The site on this phosphoesterase from Acidaminobacter poses a problem of mixed chemistry. Along a helix and its neighboring loops, an exposed tyrosine and a leucine lie among asparagines, a histidine, an arginine and several acidic side chains. A binder has to cover the nonpolar surface while offering partners to the polar groups it takes away from water.

Target sequence: MIVISDTHGERSWIQKALERHPDADVVVHCGDFASDLEVVKGAPVEVVSVAGNVMDLHNGLVPPENRAEERLLVYEGVRILLTHGHRYDVKHTLNNLFYRALEEQAALVLFGHTHVALKLQHEGITFLNPGSPARPRGGRPGYGLIEIKSGEFTCQLFTF

Starting binder, a 64-residue minibinder: QPLSPEARRLVERLRRTIEREGSEEAVDRAASEAAAYIREKGDVSGIRELREAYQAFLRRRREQ

Folding the sequences together gives this model.
Amino acid sequence: MIVISDTHGERSWIQKALERHPDADVVVHCGDFASDLEVVKGAPVEVVSVAGNVMDLHNGLVPPENRAEERLLVYEGVRILLTHGHRYDVKHTLNNLFYRALEEQAALVLFGHTHVALKLQHEGITFLNPGSPARPRGGRPGYGLIEIKSGEFTCQLFTF
Amino acid sequence: QPLSPEARRLVERLRRTIEREGSEEAVDRAASEAAAYIREKGDVSGIRELREAYQAFLRRRREQ
């Protein structure tokens, strides 16, 4: 599972991430702009996304389920909360997002919005923000990689 | 599902802390204490009420 976010119309970053991991089954986009996933529409991967907080002029190309503001995903018994994060004030605190993850019994939270790459484990919940390859704050362009097997997972942050 | 009496007390303490214009640190502490107890008991309804109270606090602070 490749995790990318906040591509802001610079869709080539998604293709670069997939080229580095040609055996990836899923590409997850945490919002701003989910329509950038069009660049991999011919690849043998599942595409999963949420809407961000910035207007996407190509949102009509995104299937309805991939335009949701928040999604609860389950892969091999791992419960994943997917959200852009802007509705949880993640630029100030992760506390509201953490309480949302507890409510949904999520083991893994994938989010964006801050443009800051983050991997954090807090009280048995893993938080991953891949940052923004287009507009990174305090780092290089990057993405995340998640491997899920039989109810367990690993998270890695990569830079381009 | 109804809250346990202790979960209700902890959520009400959080609400009172918010209403008294408690510091963000005091609110975060009250929320953390409530969450720890409610989570240990597996009370999903209690977590929902805690989150809604905390969300209302963040919304008001942002609007000020």

All structures and binding changes described here are computed, and none has been checked by experiment. The binder has three helices and meets the target with the second and third. Each trial mutates the baseline, meaning the best design so far, and is compared with it.

Trial 1 puts arginine in place of Ile47 and leucine in place of Arg51, both on the binder's third helix. Ile47 rests against the target's Leu102 and Glu103. Arg51 lies along the target's Tyr99 and Arg100 and forms a salt bridge with Glu103, despite the like charge of Arg100 nearby. The pair is predicted to diminish binding greatly, and the variant cannot be placed reliably on the target. Losing the salt bridge and putting a charge beside a leucine are both plausible costs, but this trial cannot separate them.

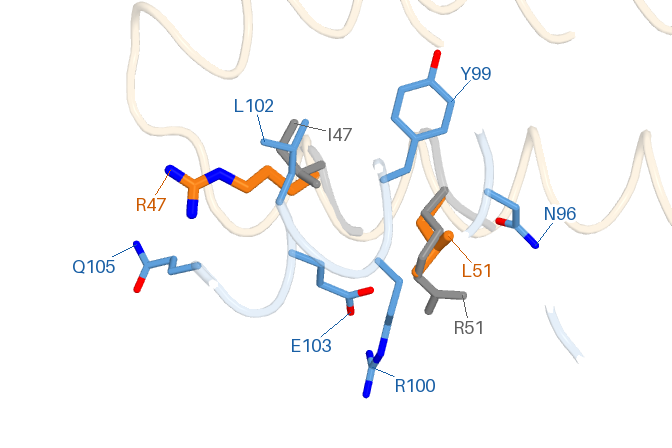
Arginine in place of Ile47 and leucine in place of Arg51, laid onto the baseline's pose, with old side chains gray, new ones orange and target residues, including Tyr99, Leu102 and Glu103, blue. These views use one predicted model apiece and draw its polar contacts as dashes; the text follows the consensus of the predictions, so the two can differ.

Trial 2 tries leucine in place of Ala35, a second-helix residue that sits against the target's Tyr99. The calculation disfavors it and gives no dependable pose. The space beside the ring may fit a methyl group but little more.

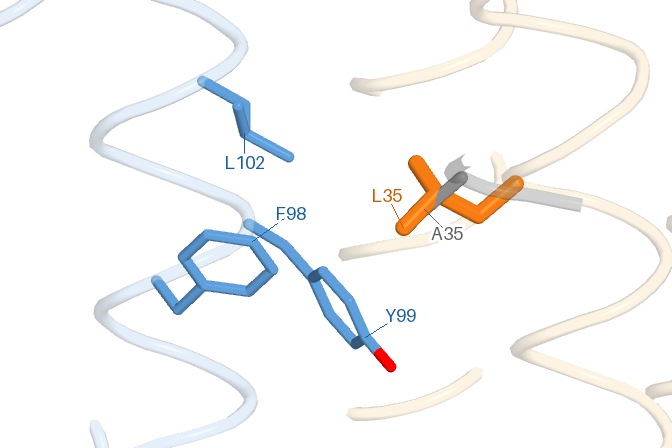
Leucine in place of Ala35, near the target's Phe98, Tyr99 and Leu102.

Trial 3 uses isoleucine in place of Leu58, which touches the target's Thr93 and Asn96 from late in the third helix. This variant is predicted to bind more weakly, and its position is uncertain. The two side chains are the same size, but isoleucine branches next to the backbone, which may suit both the helix and this contact less well.

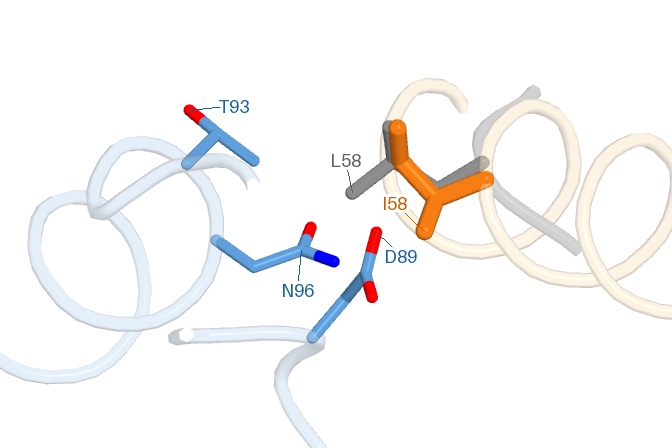
Isoleucine in place of Leu58, with the target's Asp89, Thr93 and Asn96.

Trial 4 introduces methionine in place of Tyr54. This third-helix tyrosine hydrogen-bonds to the target's Asn95 and lies against Asn95, Asn96 and Tyr99. Predicted binding falls sharply, and no clear pose emerges. Methionine has neither a flat ring nor a hydroxyl, so it probably fails to replace both the packing and the hydrogen bond.

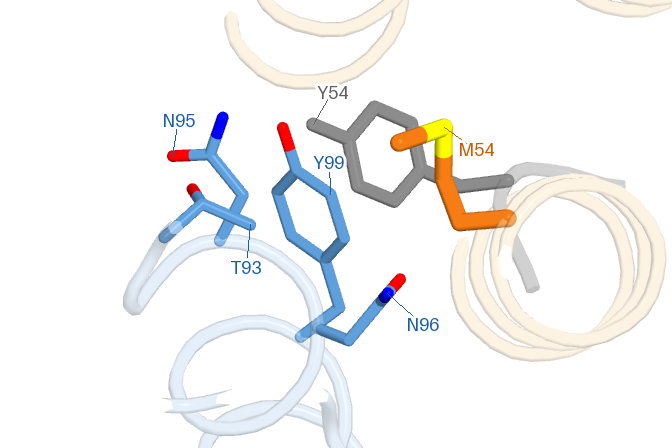
Methionine in place of Tyr54, facing the target's Asn95, Asn96 and Tyr99.

Trial 5 combines tyrosine in place of Glu24 with histidine in place of Ile47. Glu24, on the second helix, touches and hydrogen-bonds to the target's His92, while Ile47 meets the target's Leu102 and Glu103. The combination is disfavored by the calculation, which leaves the binding geometry unresolved. Removing a carboxylate from beside the histidine could be responsible, as could setting a polar ring against the leucine.

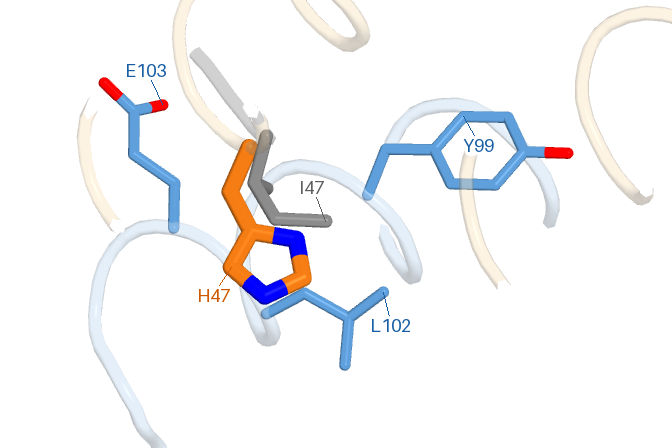
Histidine in place of Ile47, with the target's Tyr99, Leu102 and Glu103.

Trial 6 places alanine in place of Arg51, the residue that spans the target's Tyr99 and Arg100 and pairs with Glu103. The variant is predicted to bind far more weakly and has no trustworthy pose. Here position 51 changes alone, which suggests that arginine's reach and its salt bridge outweigh any repulsion from the target's Arg100.

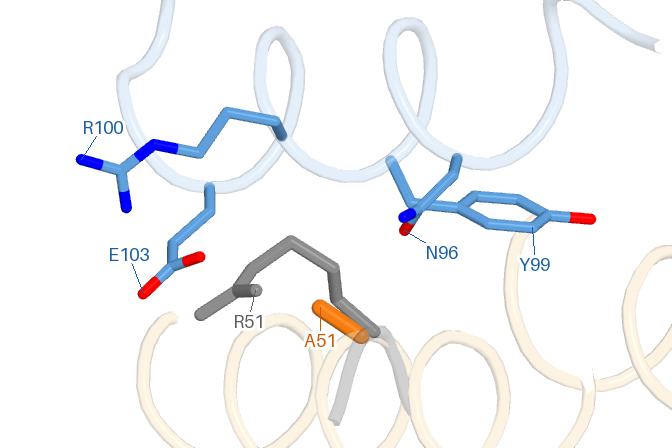
Alanine in place of Arg51, laid onto the baseline's pose near the target's Tyr99, Arg100 and Glu103.

Trial 7 tests alanine in place of Ser32, a second-helix residue that only grazes the target's Tyr99. The mutation is predicted to boost binding, and Ala32 joins the baseline. Its contact with Tyr99 is just as marginal, so the interface does not explain the gain. Alanine forms helices more readily than serine and may steady this part of the binder.

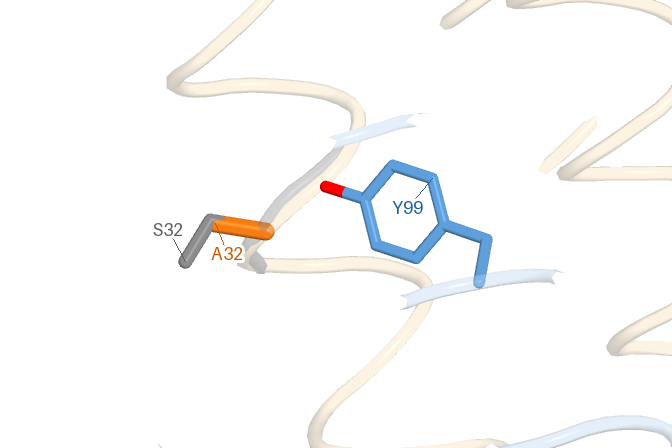
Alanine in place of Ser32, beside the target's Tyr99.

Trial 8 puts arginine in place of Val44, which sits at the start of the third helix, just within reach of the target's Glu103 and Gln105. The calculation strongly disfavors it and does not settle on a pose. An acidic neighborhood would seem to suit arginine, and the contacts offer no explanation.

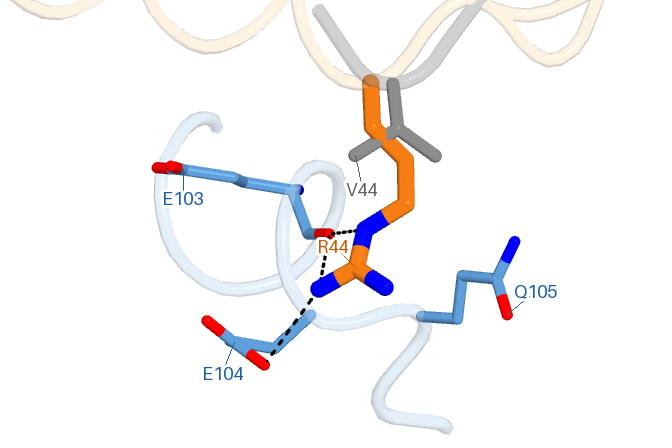
Arginine in place of Val44, near the target's Glu103, Glu104 and Gln105.

Trial 9 has leucine in place of Tyr54, the binder's contact with the target's Asn95, Asn96 and Tyr99. Much weaker binding is predicted, with no reliable placement. As with methionine, a nonpolar side chain seems insufficient where the tyrosine supplies a broad ring and a hydrogen bond.

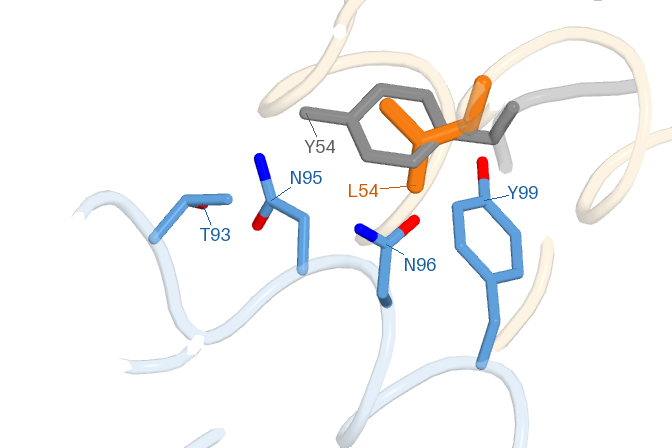
Leucine in place of Tyr54, with the target's Asn95, Asn96 and Tyr99.

Trial 10 tries leucine in place of Ile47, against the target's Leu102 and Glu103. This design is predicted to bind more tightly and becomes the baseline. Leu47 touches the same residues, while the binder's Arg39 stops packing against the target's Glu123. With no new partner to account for the gain, a likely reason is that leucine, unbranched next to the backbone, fits the helix more comfortably.

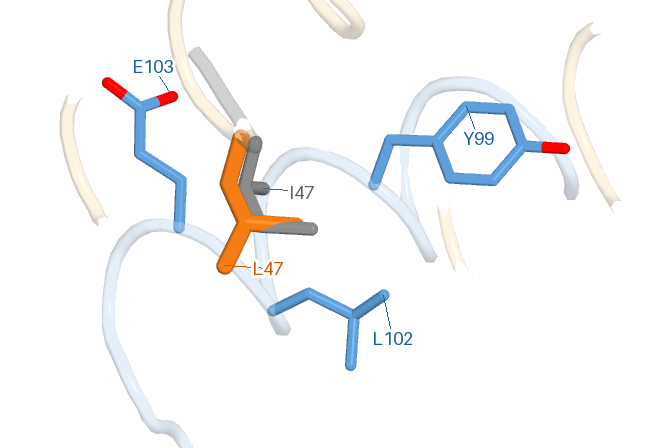
Leucine in place of Ile47, with the target's Tyr99, Leu102 and Glu103.

Trial 11 returns to arginine in place of Val44, now with Leu47 one helical turn away. The valine only brushes the target's Glu103 and Gln105. Predicted binding is essentially unchanged, and the baseline keeps valine. Arg44 lies against the target's Glu103, hydrogen-bonds to its backbone and forms a salt bridge with Glu104. These exposed interactions may only repay the cost of ordering a long side chain and stripping its water. The contrast with trial 8 suggests that tolerance for arginine here depends on residue 47.

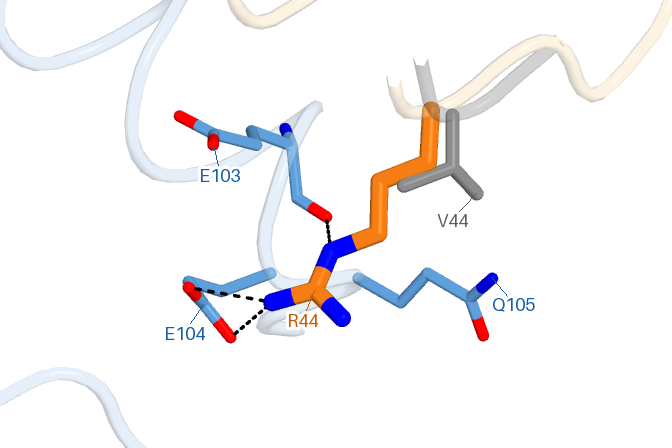
Arginine in place of Val44, with the target's Glu103, Glu104 and Gln105.

Trial 12 uses serine in place of Tyr54, whose ring meets the target's Asn95, Asn96 and Tyr99. The mutation is predicted to diminish binding severely, and the pose is left in doubt. Serine keeps a hydroxyl, but probably holds it too near the backbone to reach Asn95, and it leaves the ring's space empty.

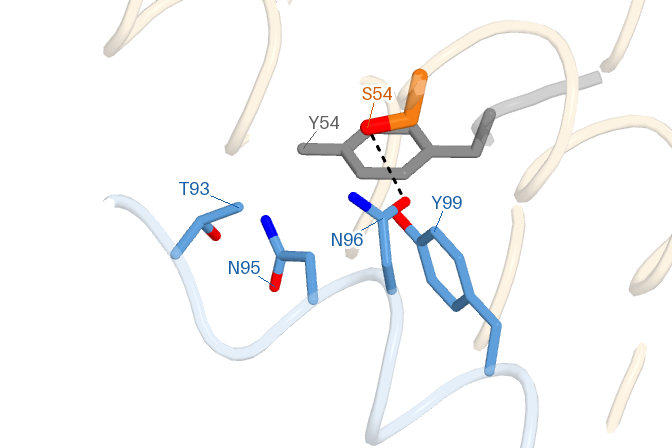
Serine in place of Tyr54, opposite the target's Asn95, Asn96 and Tyr99.

Trial 13 pairs leucine in place of Val11 with arginine in place of Val44. Val11, on the first helix, has no lasting contact with the target, and Val44 skims the target's Glu103 and Gln105. The calculation favors the pair, and both enter the baseline. Arg44 makes the same contacts with the target's Glu103 and Glu104 as in trial 11, while Leu11 stays out of the interface. Since the arginine alone was neutral, Leu11 appears to make the difference, at least alongside Arg44, perhaps by improving the binder's own helix or internal packing.

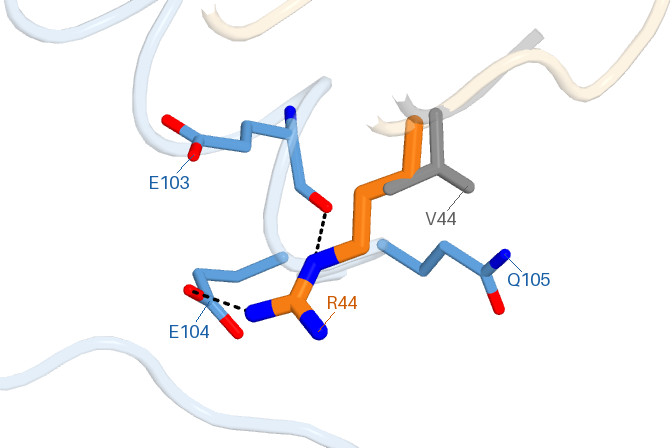
Arginine in place of Val44, beside the target's Glu103, Glu104 and Gln105.

Trial 14 introduces aspartate in place of Arg51, which contacts the target's Tyr99 and Arg100 and bridges to Glu103. A large loss of binding is predicted, and no credible pose is found. Although an acid might pair with the target's Arg100, aspartate is short and shares the charge of Glu103. Leucine, alanine and aspartate all lack the long, positive side chain that this position seems to need.

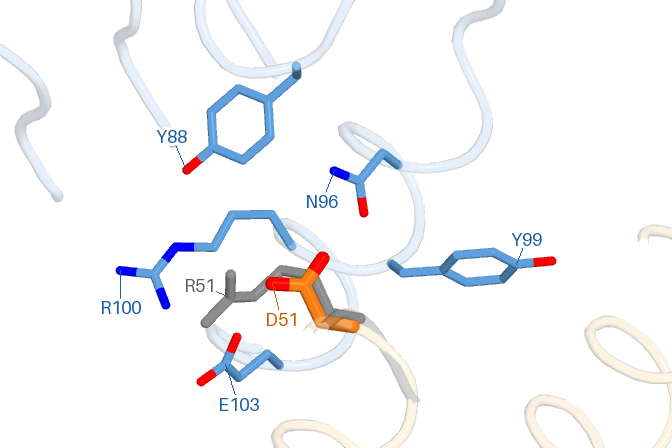
Aspartate in place of Arg51, laid onto the baseline's pose near the target's Tyr99, Arg100 and Glu103.

Trial 15 tests threonine in place of Tyr54, the partner of the target's Asn95, Asn96 and Tyr99. The variant is predicted to bind much more weakly. Thr54 hydrogen-bonds to the target's Asn96 but makes none of the ring's contacts. Elsewhere, the binder's Asp28 gains a hydrogen bond to the target's Asn95, and the binder's Gln55 touches the target's Asn96 and bonds to the backbone of Arg87. The binder's Leu58 leaves the target's Thr93 and Asn96, and the binder's Arg61 loses its hydrogen bond to the target's His92. The new polar contacts apparently cannot make up for the lost packing.

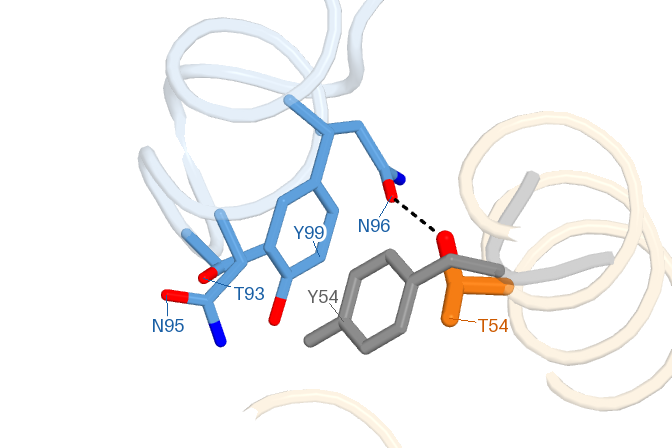
Threonine in place of Tyr54, with the target's Thr93, Asn95, Asn96 and Tyr99.

Trial 16 puts aspartate in place of Glu12, a first-helix residue with no steady partner on the target. The calculation is indifferent, and the baseline retains glutamate. Asp12 also stays clear of the target and preserves the charge, so little change would be expected.

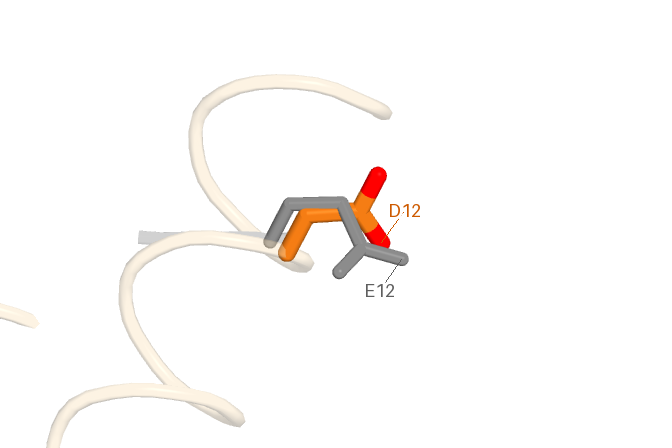
Aspartate in place of Glu12, with no target residue near enough to be drawn.

Trial 17 tries alanine in place of Leu47, which rests on the target's Leu102 and Glu103. It is predicted to boost binding, and Ala47 is carried forward. Alanine still touches both residues. The binder's Arg39 regains its packing against the target's Glu123, and the binder's Arg44 trades packing against the target's Glu103 for Gln105, also nearing the like charge of Arg79. Farther along, the binder's Leu58 loses contact with the target's Asn96, and the binder's Arg61 no longer hydrogen-bonds to the target's His92. A smaller side chain may let this end of the helix settle closer. The order of isoleucine, leucine and alanine also follows their rising helix propensity.

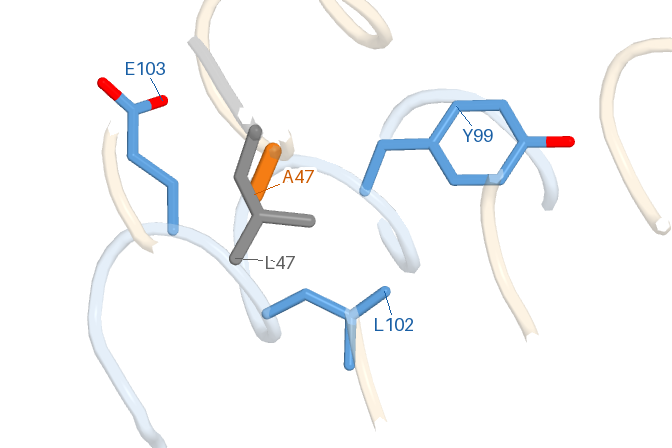
Alanine in place of Leu47, with the target's Tyr99, Leu102 and Glu103.

Trial 18 repeats threonine in place of Tyr54, this time with Ala47 present. The tyrosine still meets the target's Asn95, Asn96 and Tyr99. The mutation is heavily disfavored by the calculation, so tyrosine stays. Thr54 hydrogen-bonds to the target's Asn96 and touches Tyr99, but misses Asn95. The binder's Gln55 again reaches the target's Asn96 and the Arg87 backbone, and the binder's Arg51 picks up the target's Tyr88. Meanwhile, the binder's Ala31 and Leu58 lose the target's Tyr99 and Thr93, respectively. The ring seems to support the neighboring contacts as well as its own.

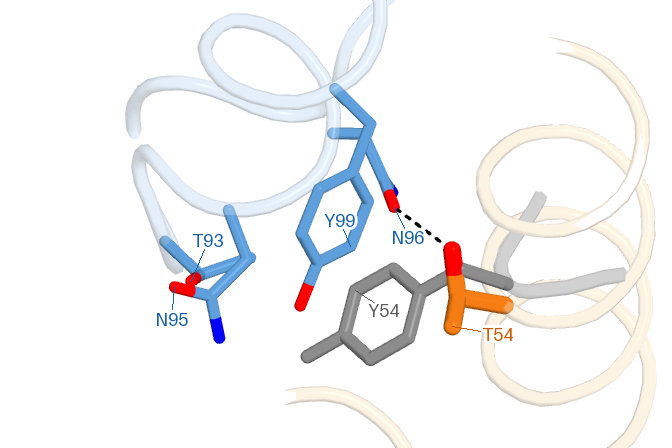
Threonine in place of Tyr54, near the target's Thr93, Asn95, Asn96 and Tyr99.

The best design overall comes from trial 17. It has leucine in place of Val11, alanine in place of Ser32, arginine in place of Val44 and alanine in place of Ile47. It is predicted to bind far more tightly than the starting binder, and its interface is modelled with confidence.

Final binder: QPLSPEARRLLERLRRTIEREGSEEAVDRAAAEAAAYIREKGDRSGARELREAYQAFLRRRREQ

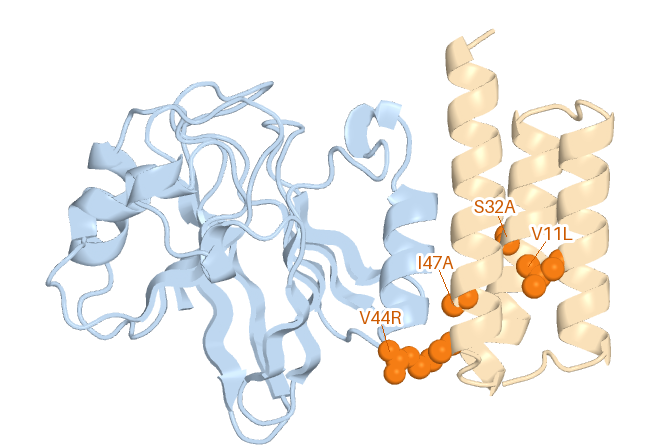
The whole final complex, with the target pale blue, the binder pale orange and the side chains that differ from the start as orange spheres.

The predictions favor a binder that surrounds the target's Tyr99, using Ala31, Ala35, Leu50, Arg51 and Tyr54. Position 54 calls for tyrosine, with its broad ring and its hydrogen bond to the target's Asn95; methionine, leucine, serine and threonine all fall far short. Position 51 calls for a long, positive side chain that reaches the target's Glu103, even with Arg100 close by. Positions 35 and 47, facing the target's Tyr99 and Leu102, do best with alanine among the residues tried, and position 58 prefers leucine to isoleucine against the target's Thr93.

Around this center, the binder's Glu24 hydrogen-bonds to the target's His92, and its Arg39, Arg44 and Arg62 pair with the target's Glu123, Glu104 and Asp89. Of these only Arg44 is tested alone, and it brings no predicted gain by itself and a large loss beside Ile47. Helix-friendly residues at positions 11 and 32 are favored despite having little or no target contact. The calculations argue against adding bulk at 35, against branching next to the backbone at 47 and 58, and above all against giving up the tyrosine at 54 or the arginine at 51.